A nanobody against a MerR family transcriptional regulator

The target was a MerR family transcriptional regulator from Pseudomonadota, possibly a single domain of it.

Target sequence: MIEGNPQPLAIASKVLAPDTLSALRRHPYHLVGWRIADRWAFDQPERLRALEAEGEILVLIRLLEQQQIEHEALLDSVEEQRAGMSPTEVLFQRGIELRL

Starting nanobody, numbered sequentially along the chain: QVQLQESGGGLVQPGGSLRLSCAASGLTSSTKFFGWFRQAPGKEREFVAMIYGGIDFTDYADSVKGRFTISRDNGKNTVYLQMDSLKPEDTAVYYCAAFTVPKSSSGPREIHPSWGQGTQVTVSS

Co-folded model of the target and the binder:
Amino acid sequence: MIEGNPQPLAIASKVLAPDTLSALRRHPYHLVGWRIADRWAFDQPERLRALEAEGEILVLIRLLEQQQIEHEALLDSVEEQRAGMSPTEVLFQRGIELRL
Amino acid sequence: QVQLQESGGGLVQPGGSLRLSCAASGLTSSTKFFGWFRQAPGKEREFVAMIYGGIDFTDYADSVKGRFTISRDNGKNTVYLQMDSLKPEDTAVYYCAAFTVPKSSSGPREIHPSWGQGTQVTVSS
């Protein structure tokens, strides 16, 4: 879990190249995807750098698929979240892999 | 198995246009990304354009934005690259690619590319 409420992509900007970050700021990426990028950058910075080194497009593809998976799950779990369950807890209970 | 066959390459003068086609077969529901890459002699293969069928998303290398358009035929599993305002720097072998992203959440989710054989595009006076 990332501590506090940093600005979106604040952590990812310390790991990913400017061209990659520029792509992430545009449609179809949104807050869910930006939080995923920050999570990967915090938890797995070397793995994220390695993926980017293989190809910027691979980061974009992987993140877009993860954004779709997590966003759909979060939209399907509004009642659990209203009951006080965090987004991370919802994703874990639904068996969604959060690691890169 | 995903199989890709490119066509439409050729010789064209600067400022001209070409339309590349990529006929795809063997697609699965996990094969949602299609792209075009190119490789000039002595250079590494570089990204040109991508289309993602899960949502209406396309992306382009900066060097081709505004000149190239990727699209997909609704009924024929064919991906196109419309290339306008061609420059000598666009000379390369162009490859179609399809990317399969596994749905499994256990362990690393490796992206598995399938490549066509390539089609030559030559832009010269």
């Amino acid at each position: 879990m990332i501590e506090g409420n940093p600005q979106p992509l604040a952590i990812a900007s310390k790991v990913l190249a400017p061209d990659t970050l520029s792509a992430l700021r545009r449609h179809p990426y949104h807050l869910v995807g930006w939080r995923i990028a920050d999570r990967w950058a915090f938890d797995q910075p070397e793995r994220l750098r390695a993926l980017e080194a293989e190809g910027e497009i691979l980061v974009l593809i992987r993140l877009l698929e993860q954004q779709q998976i997590e966003h759909e799950a979060l939209l399907d779990s509004v009642e659990e979240q209203r009951a006080g369950m965090s987004p991370t807890e919802v994703l874990f209970q639904r068996g969604i892999e959060l690691r890169l | 198995q995903v199989q890709l066959q490119e066509s439409g390459g050729g010789l064209v003068q600067p400022g001209g246009s070409l339309r590349l086609s990529c006929a795809a077969s063997g697609l699965t529901s996990s094969t949602k990304f299609f792209g075009w890459f190119r490789q000039a002699p002595g250079k590494e293969r570089e990204f040109v354009a991508m289309i993602y069928g899960g949502i209406d998303f396309t992306d382009y290398a900066d060097s081709v934005k505004g000149r190239f358009t990727i699209s997909r035929d609704n009924g024929k599993n064919t991906v196109y690259l419309q290339m306008d305002s061609l420059k000598p720097e666009d000379t390369a072998v162009y490859y179609c690619a399809a990317f399969t992203v596994p749905k499994s959440s256990s362990g690393p989710r490796e992206i598995h590319p399938s490549w066509g054989q390539g089609t030559q595009v030559t832009v010269s006076s």

All structures were computed rather than measured, and every statement about binding rests on a predicted score for the interface.

The first mutant changed K to R at position 103 and R to I at position 109, both in CDR3, and was superior to the starting design by the score. R109 had hydrogen-bonded to target Q66 but lay against the like-charged R62. I109 instead packed on the helical target residues R62, E65, Q66 and I69, suggesting that relief of repulsion outweighed the lost bond. Position 103 had no steady contact before or after. The pose also shifted, bringing binder F57 onto target Y29 and binder K65 away from target R26, so the credit could not be apportioned. This mutant became the template, the base for further changes.

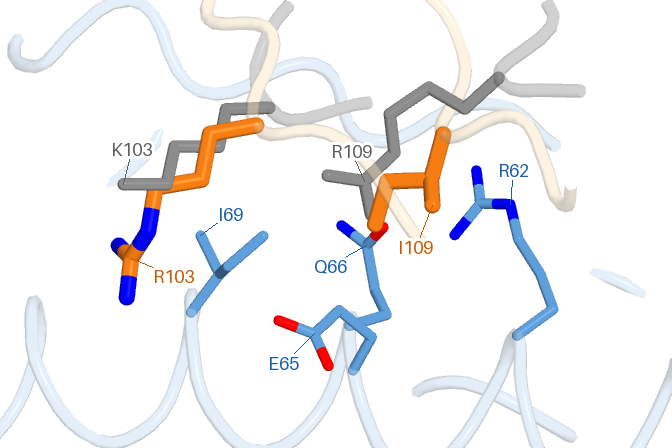
R109I and K103R are shown with target R62, E65, Q66 and I69, with old side chains gray, new ones orange and target residues blue. Here and below, any dashes link polar atoms that lie close in one sampled model; some don't hold up in repeat predictions, and the text doesn't count them.

Changing G to S at position 107 and I to L at position 111 was predicted to be deleterious. In the template's CDR3, G107 grazed target E97, while I111 rested on L58, I61 and R62. The mutant could not be placed reliably on the target. Leucine branches farther from the backbone than isoleucine and may have fitted less well, but the serine could also have been responsible. The template was kept.

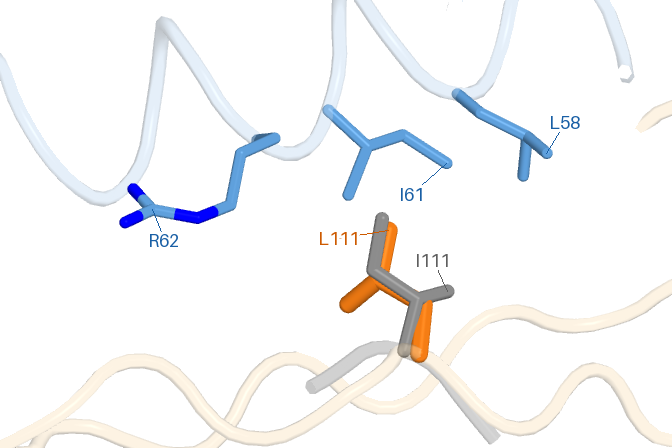
I111L is shown with target L58, I61 and R62.

K to Y at position 32, together with I to L at position 111, gave a large predicted loss and was discarded. K32 in CDR1 had formed a salt bridge with target E65, which an uncharged tyrosine cannot reproduce. With the packing residue at 111 also altered and no dependable model of the complex, the two effects could not be separated.

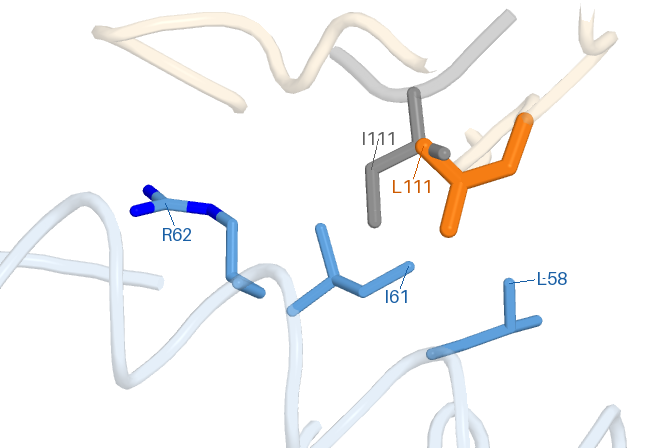
I111L is shown beside target L58, I61 and R62.

With I to F at position 111 alone, predicted affinity decreased sharply. No convincing binding mode remained, and the template stood. The likely reason was shape: the surface formed by target L58, I61 and R62 accommodated a compact, branched side chain, and a broad aromatic ring was no substitute despite being hydrophobic too.

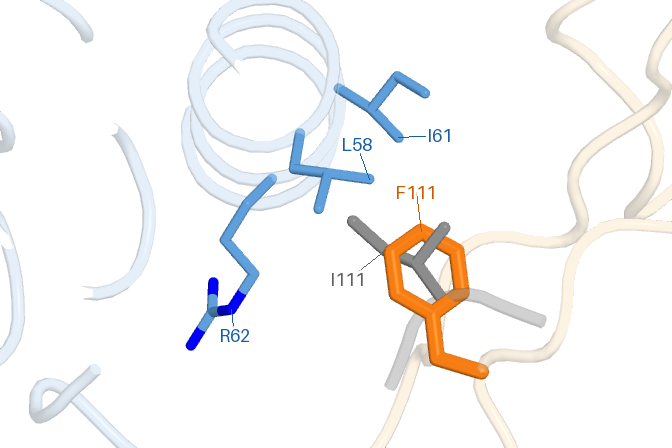
I111F is laid onto the template's pose, with target L58, I61 and R62.

The mutant with F to V at position 57 was far inferior by the score and was set aside. F57 in CDR2 had spread across the target loop of R26, H27, P28 and Y29. Aromatic rings pack well against proline and other rings, and valine was probably too short to cover this surface, although its placement was too uncertain to confirm that.

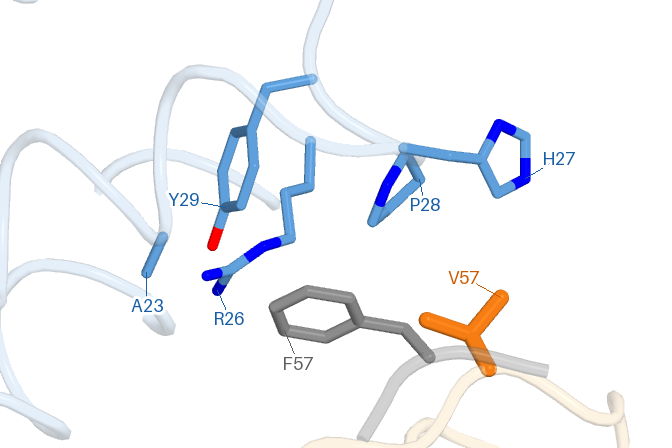
F57V is shown with target A23, R26, H27, P28 and Y29.

Combining K to V at position 32, G to A at position 107 and I to T at position 111 was predicted to be strongly deleterious. These changes removed the charge paired with target E65, added a methyl group near E97 and put a polar hydroxyl where I111 had met L58 and I61. Any of them might have contributed, and the model settled on no reliable arrangement. None was retained.

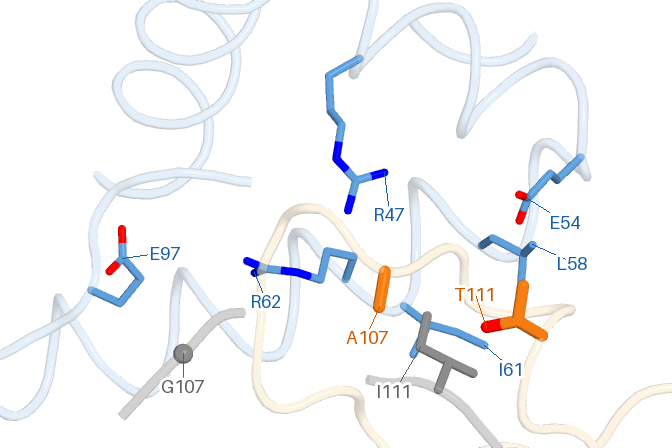
I111T and G107A are laid onto the template's pose, with target R47, E54, L58, I61, R62 and E97.

Y to W at position 52 with I to Y at position 109 produced a large predicted loss, leaving the template in place. Y52 in CDR2 had leaned on target L64, and I109 on R62, E65, Q66 and I69. Both replacements were bulkier, so crowding against the helix was plausible, but the mutant's contacts could not be established.

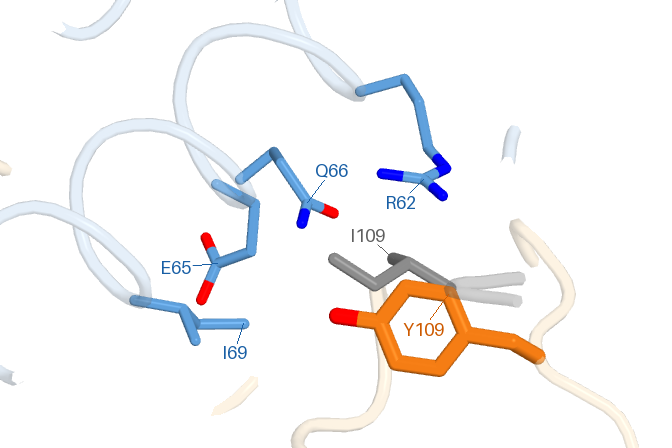
I109Y is laid onto the template's pose, with target R62, E65, Q66 and I69.

I to L at position 55 was predicted to be about neutral and was not adopted. I55 in CDR2 had packed on target P28, whereas L55 made no lasting contact. The salt bridge from binder K32 to target E65 also disappeared. Neither interaction therefore seemed essential, which cautioned against blaming the earlier losses on position 32.

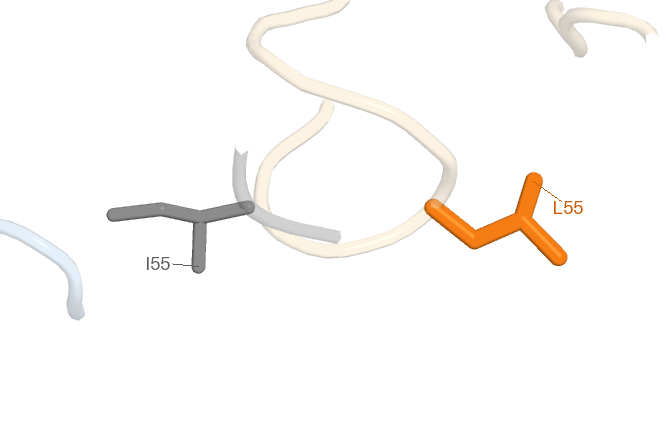
I55L is shown with the old binder laid onto the new pose and no target residue near enough to draw.

For F to Y at position 33, predicted affinity increased. F33 in CDR1 had packed on target I61 and L64. Tyrosine preserved those contacts, extended them to E65 and hydrogen-bonded to that glutamate. A ring tipped with a hydroxyl apparently suited a site where hydrophobic surface adjoined a carboxylate. This mutant became the template.

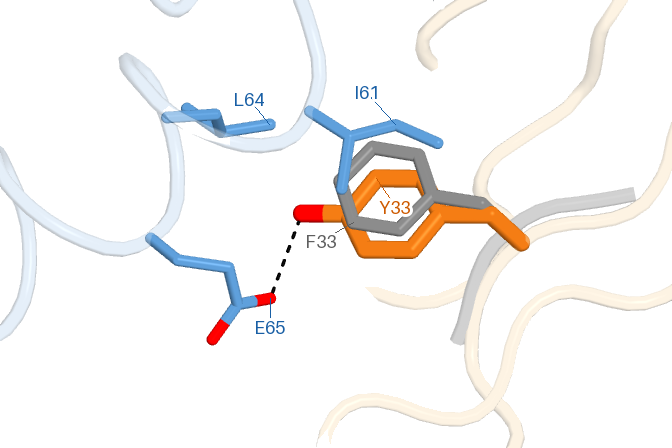
F33Y is shown with target I61, L64 and E65.

F to Y at position 99, S to T at position 104 and P to G at position 108 together gave a predicted gain and were carried forward. Y99 covered target I57, L58 and I61 just as F99 had, and position 104 still lacked a steady contact. G108 only brushed target E97, where proline had packed, and binder D59 lost its contact with target L60. The contacts did not explain the gain, and none of these CDR3 changes was tested alone.

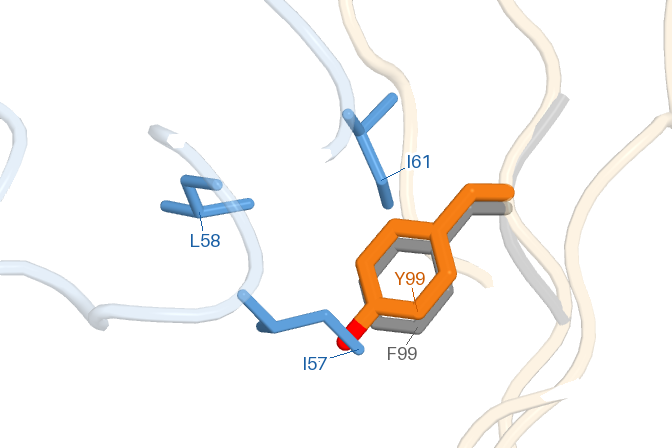
F99Y is shown with target I57, L58 and I61.

Y to H at position 52 was predicted to be beneficial and entered the template. Tyrosine had packed on target L64, while histidine only skimmed L64 and E65. Since contact diminished, better packing was an unlikely cause. A smaller polar ring may have sat more easily beside the glutamate.

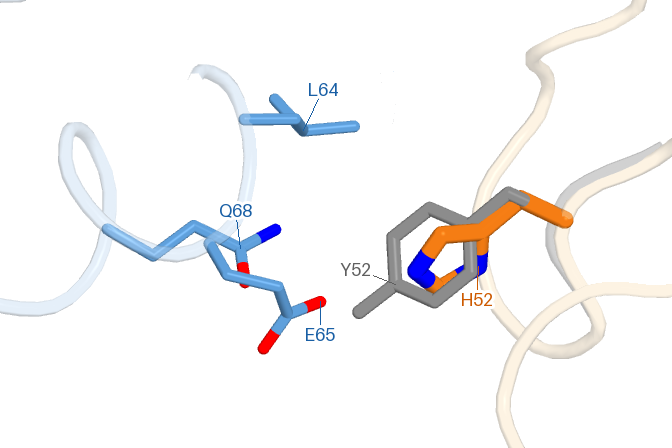
Y52H is shown with target L64, E65 and Q68.

A mutant with Y to F at position 33 and V to R at position 101 was far inferior by the score and was dropped. It lacked the hydroxyl that had bonded to target E65 and replaced the CDR3 valine packed on that same residue. Arginine could in principle pair with glutamate, but no trustworthy complex emerged, and the share of each change remained unknown.

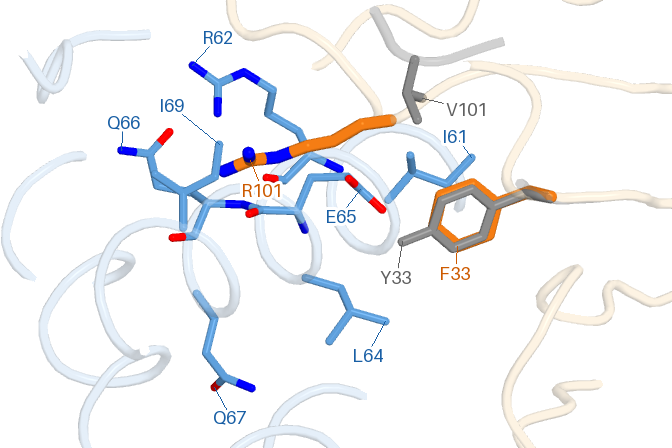
Y33F and V101R are laid onto the template's pose, with target I61, R62, L64, E65, Q66, Q67 and I69.

Predicted affinity decreased steeply with Y to L at position 33, so the tyrosine stayed. Leucine offered neither the flat ring that had lain on target I61, L64 and E65 nor a hydrogen-bond donor, and the binder's position became uncertain. Hydrophobic character alone seemed insufficient here.

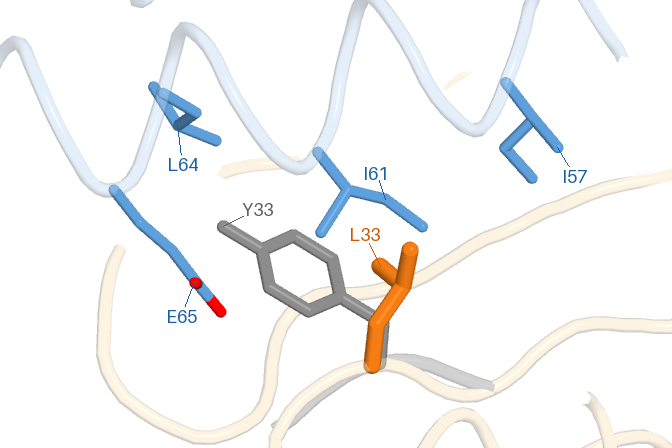
Y33L is shown with target I57, I61, L64 and E65.

Y to F at position 33 with I to R at position 109 brought a large predicted loss, and the template was unchanged. These reversions removed the hydroxyl that bonded to target E65 and restored a positive charge at the position that had faced R62. The mutant had no well-defined placement. The result agreed with the earlier gains at these positions without showing which mattered more.

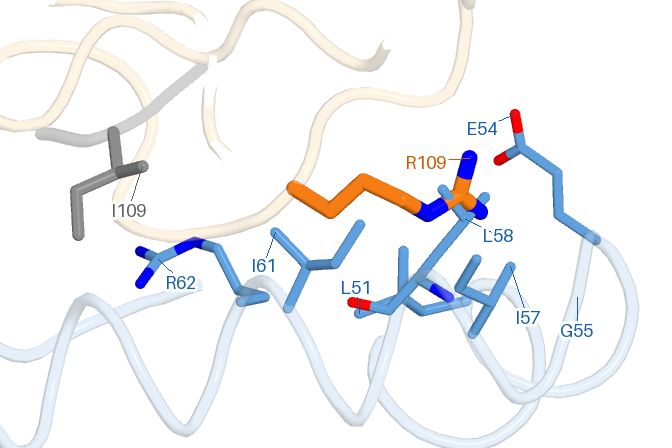
I109R is laid onto the template's pose, with target L51, E54, G55, I57, L58, I61 and R62.

Y to S at position 33 was predicted to be strongly deleterious and was not kept. Serine still touched target I61 but lost L64 and E65, including the hydrogen bond. Binder H52 and I55 packed on L64 as F57 left it, and G107 gained a backbone hydrogen bond to target E97, yet these did not compensate. The hydroxyl apparently needed the ring both for reach and for packing.

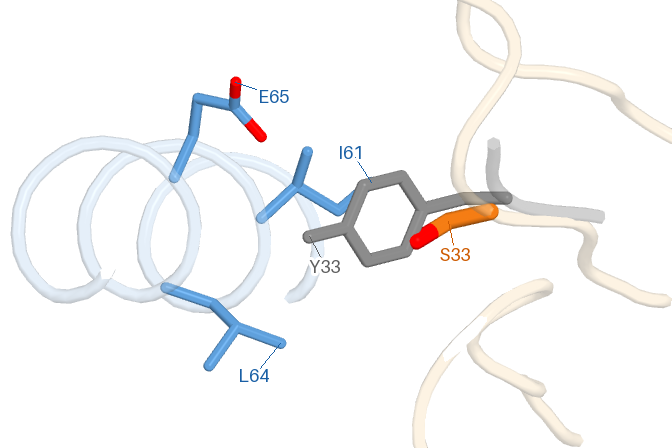
Y33S is shown with target I61, L64 and E65.

The mutant with G to L at position 53 was superior by the score and became the template. Neither residue at this CDR2 position contacted the target steadily, but a backbone hydrogen bond appeared between binder G107 and target E97. Any effect was presumably indirect, perhaps through loop conformation. That bond had also appeared in the mutant with S33, so it alone did not guarantee a predicted gain.

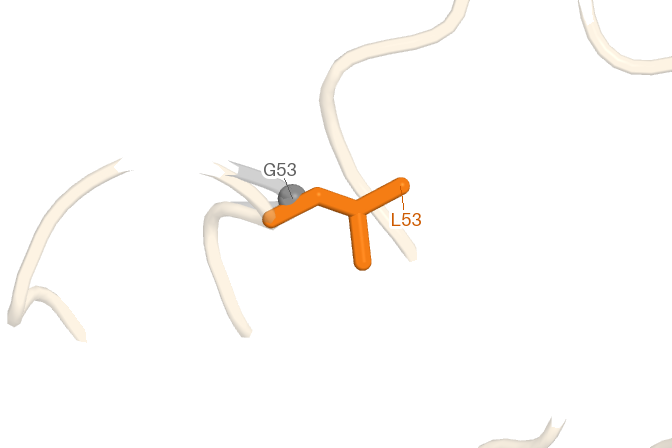
G53L is shown with no target residue near enough to draw.

This template was the best design overall, far superior to the start by the score and with a confidently predicted interface. It carried Y33, H52, L53, Y99, R103, T104, G108 and I109.

Final sequence: QVQLQESGGGLVQPGGSLRLSCAASGLTSSTKYFGWFRQAPGKEREFVAMIHLGIDFTDYADSVKGRFTISRDNGKNTVYLQMDSLKPEDTAVYYCAAYTVPRTSSGGIEIHPSWGQGTQVTVSS

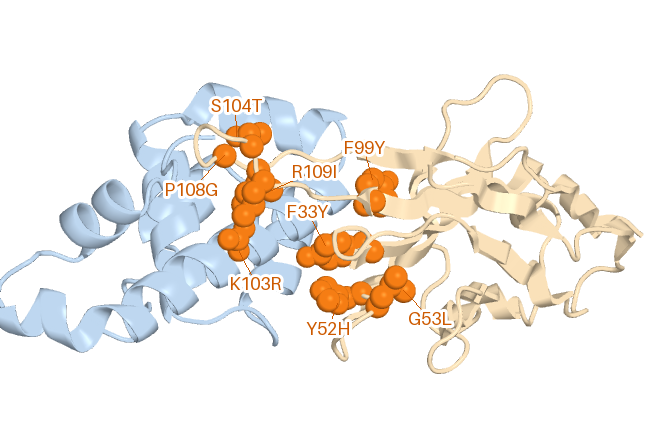
The whole final complex is shown with the target pale blue, the binder pale orange and side chains that differ from the start as orange spheres.

The predictions favored a binder that covered the target helix from I57 to I69 with closely fitted side chains. Binder Y33 supplied a ring for target I61 and L64 and a hydroxyl for E65, with V101 alongside. An aromatic residue at 99 covered I57, L58 and I61, while framework F37 and F47, with M50, met I57. Isoleucine suited both 109, beside target R62, and 111, against L58 and I61. On the neighboring target loop, the predictions favored a large ring at binder position 57 over P28 and Y29. They also preferred histidine to tyrosine at 52 and leucine to glycine at 53, for less evident reasons.

The changes to avoid, by these predictions, were a nonaromatic residue at 33, a small one at 57 and a bulky ring at 111. Less certainly, because they were tested only in combination, so were other replacements of I111, serine or alanine at 107, tryptophan at 52, arginine at 101, and arginine or tyrosine at 109.